# Mutations at the interface of a minibinder and a Pseudonocardia monooxygenase

The target was a monooxygenase from Pseudonocardia.

Target sequence: MTSTQKPQFGAATASSNMCGVTLMNNQIGYIVADILRGKEGVTVEEFPSMIRVDAKNVLIFDFDEITDIVGSEFDQTDFEEIMSTHYGRMVHFDDRTMLFANPEDAAEYIDFDLRPVD

Starting binder sequence: GSYYFEVDTFLRPMELLGMLPVKEVKRVLRSRVDKSGRIYVEVEFKSGRVDEFSMLMDVYRELAKQL

Folding the sequences together gives this model.
């Protein structure tokens, strides 16, 4: 180990507020990573064989947003083709997949944004 | 019968990716493989938290060969 600082994510601390995925390093994986790179709390790191995307608390894969940029329909099946690994609670919806660091946050988030309220 | 993947062998690649702090693991609660060939593992940590992890079987096999 040289003294060059490359702290390993998650190796040094409790990771209870983080969630994330690795994506395939293909054209679609890079597009998805680029969409996510500018979002609050999201970190993207590229490795020779994969793309790492980590987020504080929640990571959202908005299929409509991805579709607009890819130029063809991107759905859950397409997402599963590019997601190699994940950590966190993953919840699937019609138009997105959400990944939560804390399962309790998943329940709170679902109740308001994605279900009819009556 | 379905001992195609070993739970301990799953944990090691996840640790190397920095996604699963193995030293914080209390026990593995369950594991399964879905129809599309994705391994899911549910882990209880020493803090009492329960988290979910997954890896495509093909990725698991490649990483396990290199470990």
């Amino acid at each position: 180990m040289t003294s060059t600082q490359k702290p390993q994510f998650g190796a040094a601390t409790a990771s209870s507020n983080m969630c994330g995925v690795t994506l395939m390093n293909n054209q679609i994986g890079y597009i998805v990573a680029d969409i996510l790179r500018g979002k609050e709390g999201v970190t993207v790191e590229e490795f020779p064989s994969m793309i790492r995307v980590d987020a504080k608390n929640v990571l959202i894969f908005d299929f409509d947003e991805i579709t607009d940029i890819v130029g063809s329909e991107f759905d859950q099946t397409d997402f599963e083709e590019i997601m190699s690994t994940h950590y966190g609670r993953m919840v699937h919806f019609d138009d997105r997949t959400m990944l939560f660091a804390n399962p309790e946050d998943a329940a709170e988030y679902i109740d308001f944004d994605l279900r009819p309220v009556d | 019968g379905s001992y195609y993947f070993e739970v301990d062998t799953f944990l090691r690649p996840m640790e190397l990716l920095g996604m699963l702090p193995v030293k914080e693991v209390k026990r593995v609660l369950r594991s399964r493989v879905d129809k599309s060939g994705r391994i899911y593992v549910e882990v209880e940590f020493k803090s009492g938290r329960v988290d979910e992890f997954s890896m495509l079987m093909d990725v698991y096999r490649e990483l396990a060969k290199q470990l």

Every structure and binding outcome described here was predicted by modeling the two proteins together, and none was measured.

## Contacts along target residues E80 to G88

Round 1 introduced M14Y/R38H into the starting binder. M14, in the first helix, had packed against target T85, while R38, in the second strand, had lain against target M83 and hydrogen-bonded to the backbone of E80, M83 and S84. The variant ranked far worse and could not be placed reliably on the target. Histidine may have been too short to replace arginine, or tyrosine too bulky beside T85.

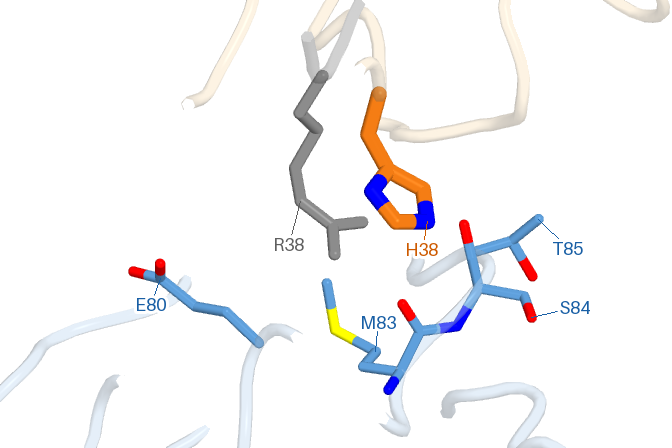
Binder R38H near target E80, M83, S84 and T85, with the old side chain gray, the new one orange and target residues blue. Here and below, any dashes link polar atoms that lie close in one sampled model; the text goes by what most predictions agree on, which may be fewer bonds.

Round 2 tested F45Y/E52S. Binder F45, in the second strand, had no persistent target contact. E52, in the third, had packed against and hydrogen-bonded to target H86, and had paired its backbone with that of G88. The mutations were predicted to destabilize the complex. Y45 found no stable partner and S52 only grazed H86 and G88, while binder M19 and Y40 lost their packing against target R52 and H86, respectively. Serine was probably too short to engage the histidine.

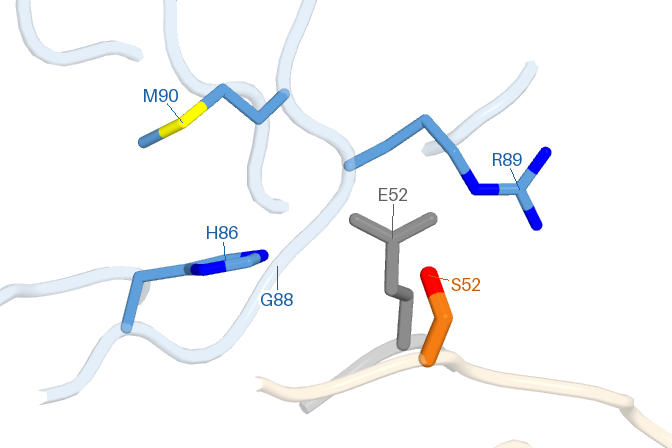
Binder E52S with target H86, G88, R89 and M90.

In round 3, E52S was made alone, again replacing the glutamate that met target H86 and G88. It ranked worse than the starting design. The backbone bond to G88 survived, but the H86 contacts disappeared, and binder M19 came away from target V21, R52 and Y87. This mutation was therefore harmful even without F45Y, suggesting that backbone pairing needed the support of a longer side chain.

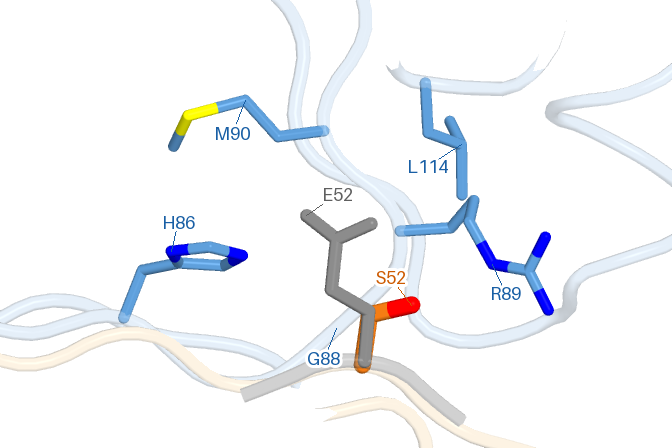
Binder E52S with target H86, G88, R89, M90 and L114.

## The third strand and its surroundings

Round 4 combined D51N/F53Y in the binder's third strand, where D51 had only brushed target A101 and F53 had rested on target Y87. The pair was predicted to stabilize the complex and became the running best. N51 hydrogen-bonded to the backbone of target G88, and Y53 preserved the aromatic packing, although binder Y40 lost its contact with H86. An amide can donate a hydrogen bond where a carboxylate cannot, which may explain the gain, but neither mutation was tested alone.

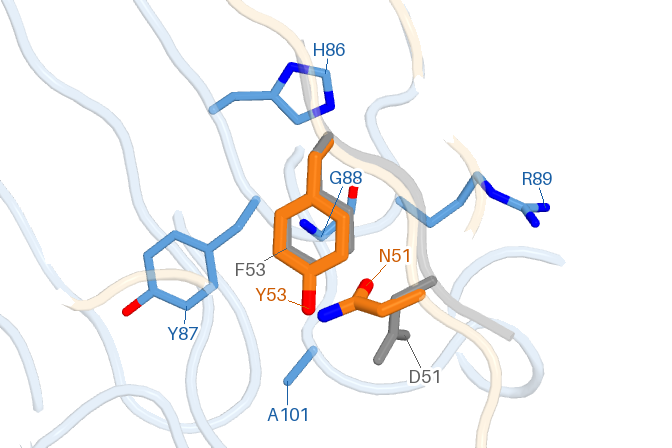
Binder D51N/F53Y with target H86, Y87, G88, R89 and A101.

Round 5 added R30F/S47N/D58A, in the binder's first strand, a loop and the second helix, respectively. None of the original residues had engaged the target consistently. The variant ranked better, and all three mutations were carried forward. Of the new residues, only N47 approached the target, skimming A14 and S15. Elsewhere, binder P21 now packed against target A12, and binder E24 packed against T13 and hydrogen-bonded to the A14 backbone. The benefit may have come indirectly through this target loop, though the contacts did not reveal which mutation was responsible.

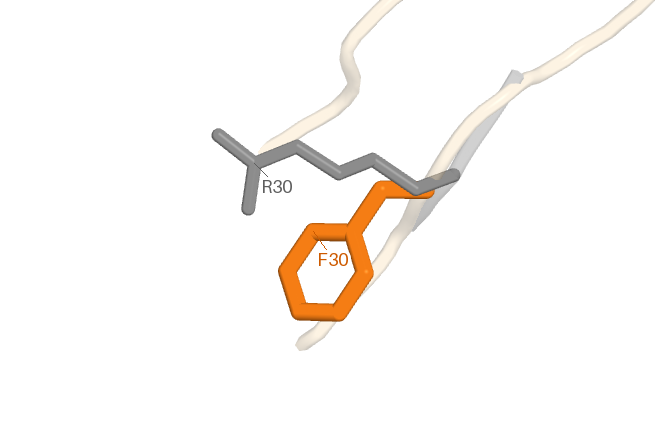
Binder R30F, with no target residue close enough to be drawn.

Round 6 applied R49K/N51S/S54D to the third strand. In the running best, R49 hydrogen-bonded to the backbone of target A14, S15, S16 and A101, and N51 lightly touched G88 and R89. S54 packed against target H86 and bonded to it through both backbone and side chain. The variant ranked far worse, with no dependable binding mode. Lysine retains the charge of arginine but lacks its broad array of donors, and aspartate put a charge beside H86; either could have contributed, as could the shortening at position 51.

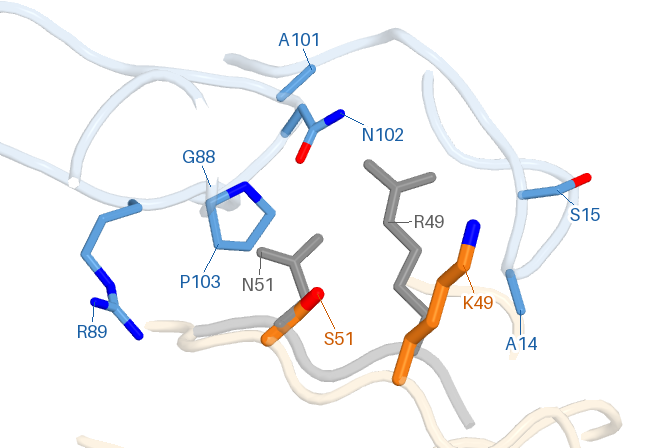
Binder R49K/N51S, laid onto the earlier design's pose, with target A14, S15, G88, R89, A101, N102 and P103.

## The target's amino-terminal loop and the adjoining strands

Round 7 tested G18A/F45N/E52D. The binder's loop residue G18 had shared a backbone hydrogen bond with target A11, and F45 had by now settled against A14. E52 had added a salt bridge with target R89 to its H86 and G88 contacts. A large destabilization of the complex was predicted, and the binder shifted position. Neither A18 nor N45 held a target contact, while D52 kept G88 and R89 but lost H86. Binder L17 also left target M50 and R52, as binder E15 and L16 moved onto M50. As with serine, a shorter residue 52 apparently could not reach the histidine, although the other mutations may have shared in the loss.

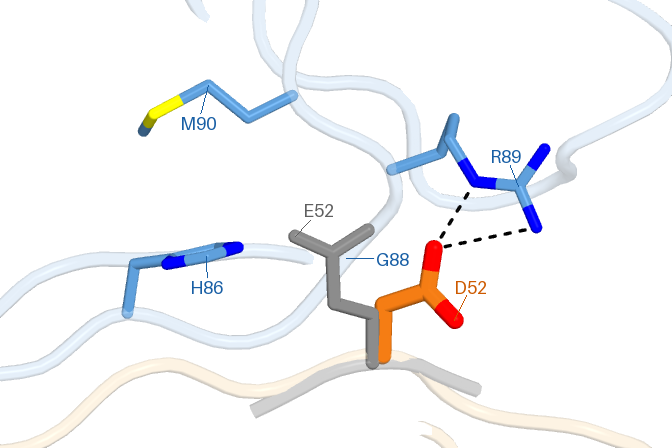
Binder E52D with target H86, G88, R89 and M90.

R49I/S54T followed in round 8, replacing the binder arginine that bonded to the backbone of target A14 to S16 and A101, and the serine that met H86. This combination ranked far worse, and its placement was uncertain. An isoleucine side chain cannot form hydrogen bonds, and the extra methyl of threonine might have crowded H86, but the effects could not be separated.

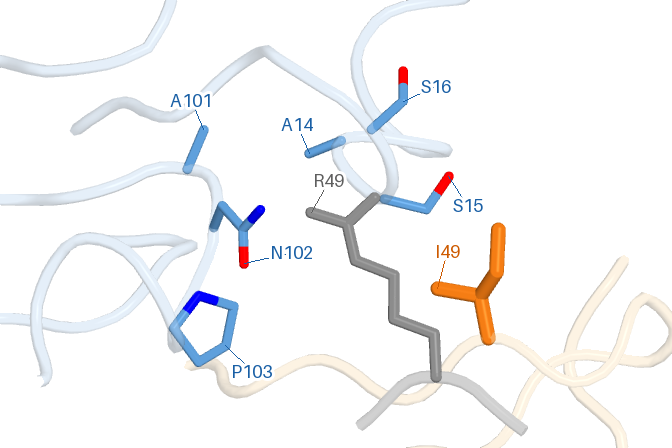
Binder R49I with target A14, S15, S16, A101, N102 and P103.

Round 9 introduced L17S/P21D/E24D. Binder L17, in the first helix, had packed against target M50 and made a backbone hydrogen bond to R52. In the following loop, P21 had lain on target A12 and T13, and E24 on T13 and A14, bonding to the latter's backbone. The mutations were predicted to destabilize the complex severely, and no credible docked structure emerged. Removing nonpolar surface while shortening the glutamate plausibly weakened the whole patch.

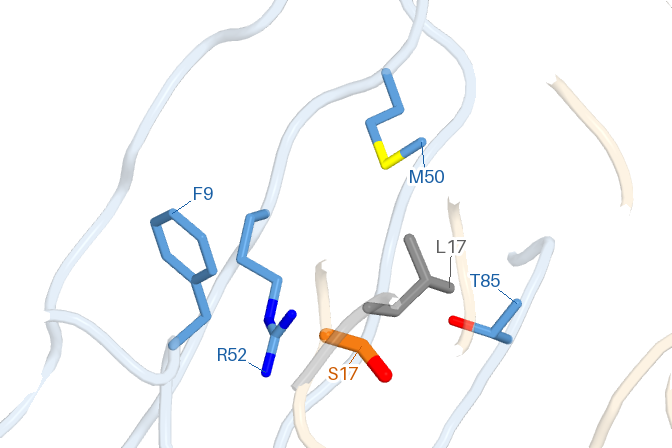
Binder L17S, laid onto the earlier design's pose, with target F9, M50, R52 and T85.

## Side chains facing target T85 and Y87

Round 10 made the single mutation M55Q, at a third-strand residue that had packed against target T85. It ranked far worse than the running best. Q55 hydrogen-bonded to T85, and binder M14 and V59 gained packing on T85 and S84, respectively, while binder E24 lost target T13. The new hydrogen bond seemingly did not repay the loss of methionine's nonpolar contact.

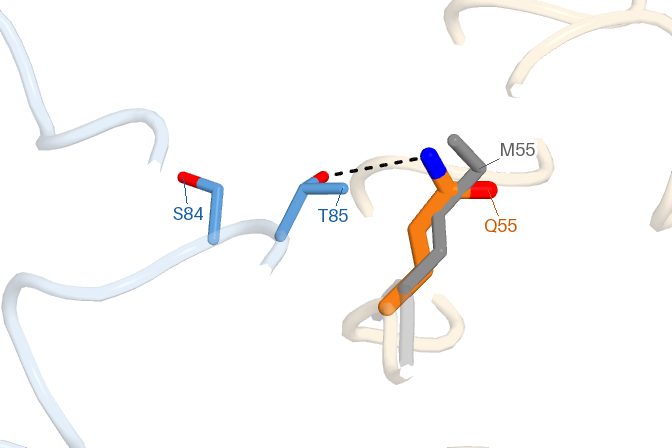
Binder M55Q with target S84 and T85.

In round 11, N47Y/Y53Q replaced a binder loop residue that had just reached target A14 and S15, together with the tyrosine resting on Y87. The ranking fell sharply, and the model gave no trustworthy arrangement of the two chains. Loss of the ring against Y87 was a reasonable explanation, though added bulk at position 47 could also have interfered.

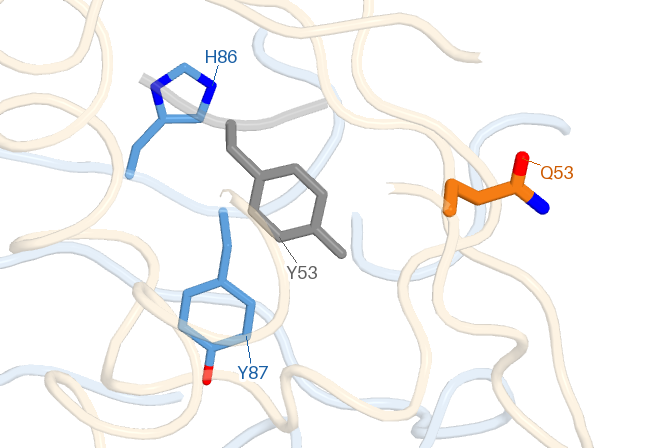
Binder Y53Q, laid onto the earlier design's pose, with target H86 and Y87.

Round 12 returned to the methionine packed against target T85, this time with M55H. The mutation was predicted to destabilize the complex, though less than glutamine had. H55 still packed against T85, and binder E52 gained packing on target R89. Taken together, the two substitutions suggested that this site preferred a flexible, nonpolar side chain to a polar one.

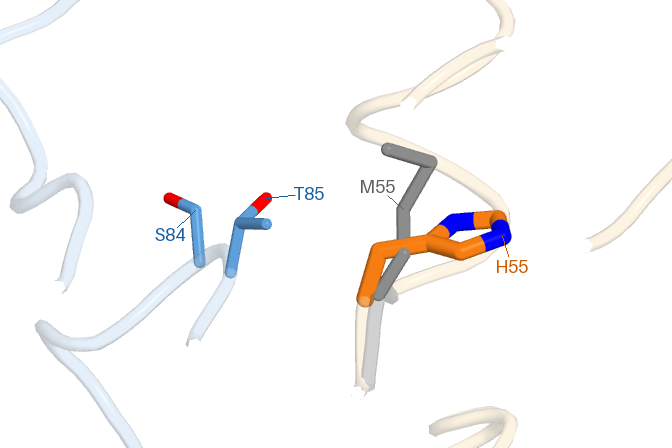
Binder M55H with target S84 and T85.

## The binder's arginines and the target backbone

Round 13 paired R38H/Y53I. Binder R38 had bonded to the backbone of target E80, M83 and S84, and Y53 had packed against Y87. The variant ranked far worse. H38 retained its packing and hydrogen bond with M83 alone, while I53 still touched Y87. Binder G18 and M19 gained contacts around target R52, V21 and T22, but binder P21 and E24 lost contacts with A12 to A14. The limited reach of histidine was a likely cause, possibly compounded by the missing aromatic ring at position 53.

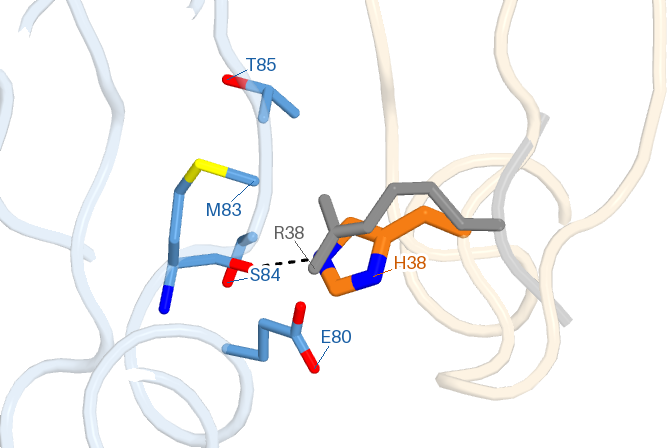
Binder R38H with target E80, M83, S84 and T85.

Round 14 combined E24H/R49Q/M55H. Binder E24 had engaged target T13 and A14, R49 the backbone of A14 to S16 and A101, and M55 the side of T85. The predicted effect was strongly destabilizing, and the binder moved on the target. H24 made no lasting contact, Q49 merely skimmed T13 and S16, and H55 stayed on T85. Binder P21 traded target A12 for F9, and F45 left A14. Because M55H alone had cost less, the lost hydrogen bonds to the target loop probably added to the penalty.

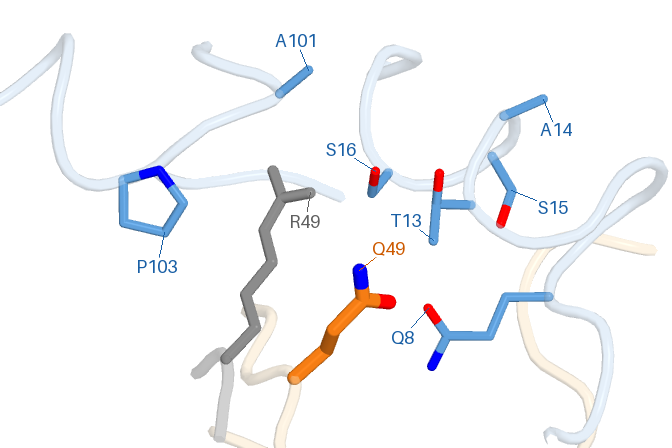
Binder R49Q with target Q8, T13, A14, S15, S16, A101 and P103.

Round 15 tested R38E by itself, reversing the charge of the residue bonded to the backbone of target E80, M83 and S84. It ranked far worse. E38 made only glancing contact with M83, and binder M19, E24 and R49 lost contacts with target Y87, T13 and A14, respectively. Arginine had presumably been donating hydrogen bonds to backbone carbonyls, which glutamate cannot do and histidine had done only in part.

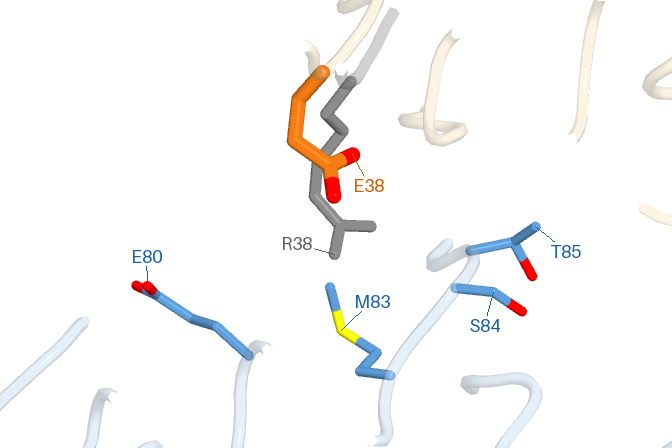
Binder R38E with target E80, M83, S84 and T85.

## The margins of the interface

Round 16 introduced L56M in the third strand, where leucine had packed against target S84 and paired with its backbone. The ranking was essentially unchanged, and the running best kept leucine. M56 reproduced both interactions, as might be expected of a similarly sized nonpolar residue at a position that bonded through its main chain.

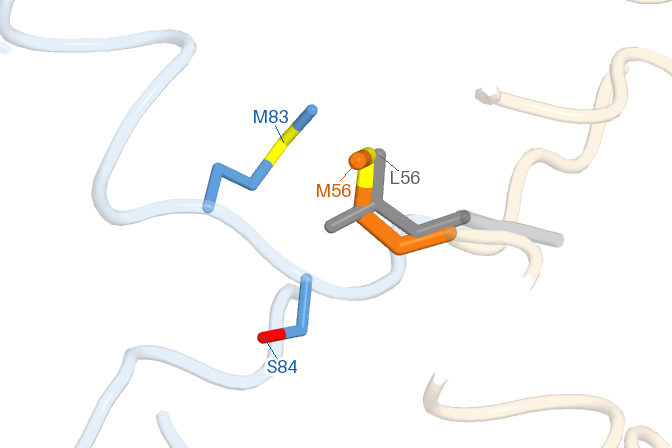
Binder L56M with target M83 and S84.

Round 17 made P13A in the binder's first helix, at a proline with no sustained target contact. The mutation was predicted to stabilize the complex and joined the running best. A13 likewise stayed clear of the target; binder P21 gained packing on target A14, while R49 lost its bond to that residue. These changes did not explain the improvement, which may have arisen within the binder's helix.

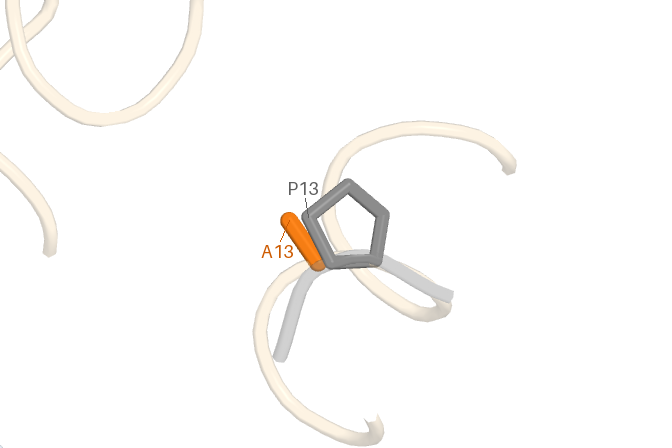
Binder P13A, with no target residue close enough to be drawn.

Round 18 tested E42A/F45Q/Y53F. In the binder's second strand, E42 had no regular target partner and F45 had packed against target A14; in the third, Y53 had rested on Y87. The variant ranked worse. A42 remained out of contact, Q45 only brushed A14 and S15, and F53 packed against both Y87 and A14. Binder G18 and M19 gained backbone bonds to target R52 and A14, respectively, but P21 and E24 lost hold of A14. Disturbed packing around that alanine may have been responsible, although no single mutation could be blamed.

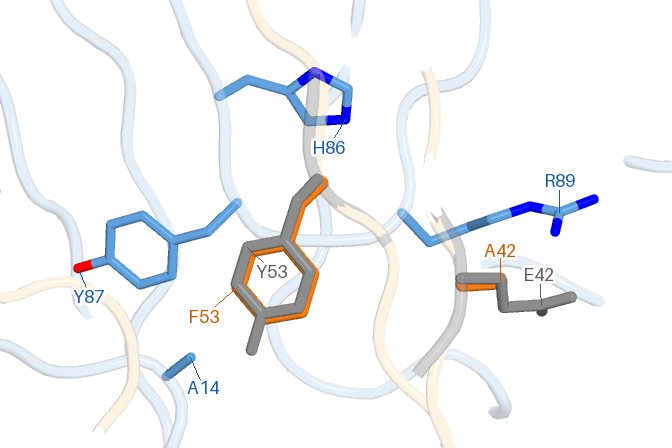
Binder E42A/Y53F with target A14, H86, Y87 and R89.

## The resulting interface

The best design overall came from round 17 and carried P13A/R30F/S47N/D51N/F53Y/D58A. It ranked far better than the starting binder, and its interface was predicted with confidence.

Final binder sequence: GSYYFEVDTFLRAMELLGMLPVKEVKRVLFSRVDKSGRIYVEVEFKNGRVNEYSMLMAVYRELAKQL

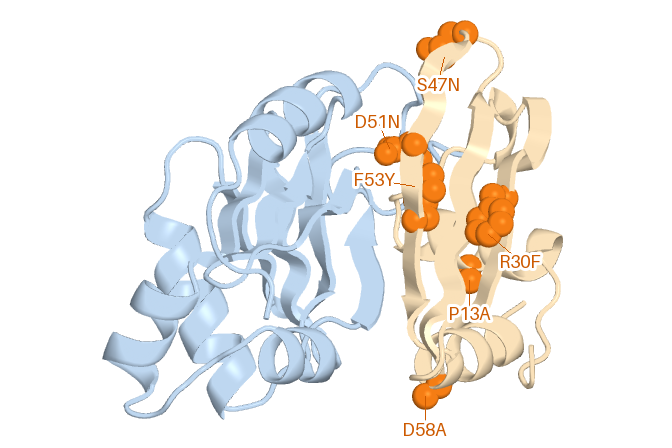
The whole final complex, with the target pale blue, the binder pale orange and side chains that differ from the start shown as orange spheres.

The predictions favored a binder whose third strand paired with target S84, H86 and G88 through the backbones of residues 56, 54 and 52. Along that strand, they favored a glutamate at 52, long enough to reach target H86 and R89, and a nonpolar methionine at 55 against T85, while leucine and methionine served about equally at 56. Beside the strand, they favored arginine at 38 to bond to the backbone of target E80, M83 and S84.

Other preferences were less certain because they rested on combined mutations. These were asparagine at binder position 51 for target G88, an aromatic ring at 53 for Y87, a small serine at 54 for H86, and arginine at 49 for the backbone around S16. Binder P21, E24 and F45 held the target loop from A12 to A14, and L17 and M19 supplied nonpolar packing around target T85, with M19 also reaching R52 and Y87.

The clearest changes to avoid, according to the models, were an acidic residue at binder position 38, a polar residue at 55 and a shortened side chain at 52. Every variant that replaced R49 or S54 also ranked far worse, though always in company with other mutations. The predicted gains came from keeping these contacts in place while making modest substitutions at 51 and 53 and changing positions with little or no direct contact with the target.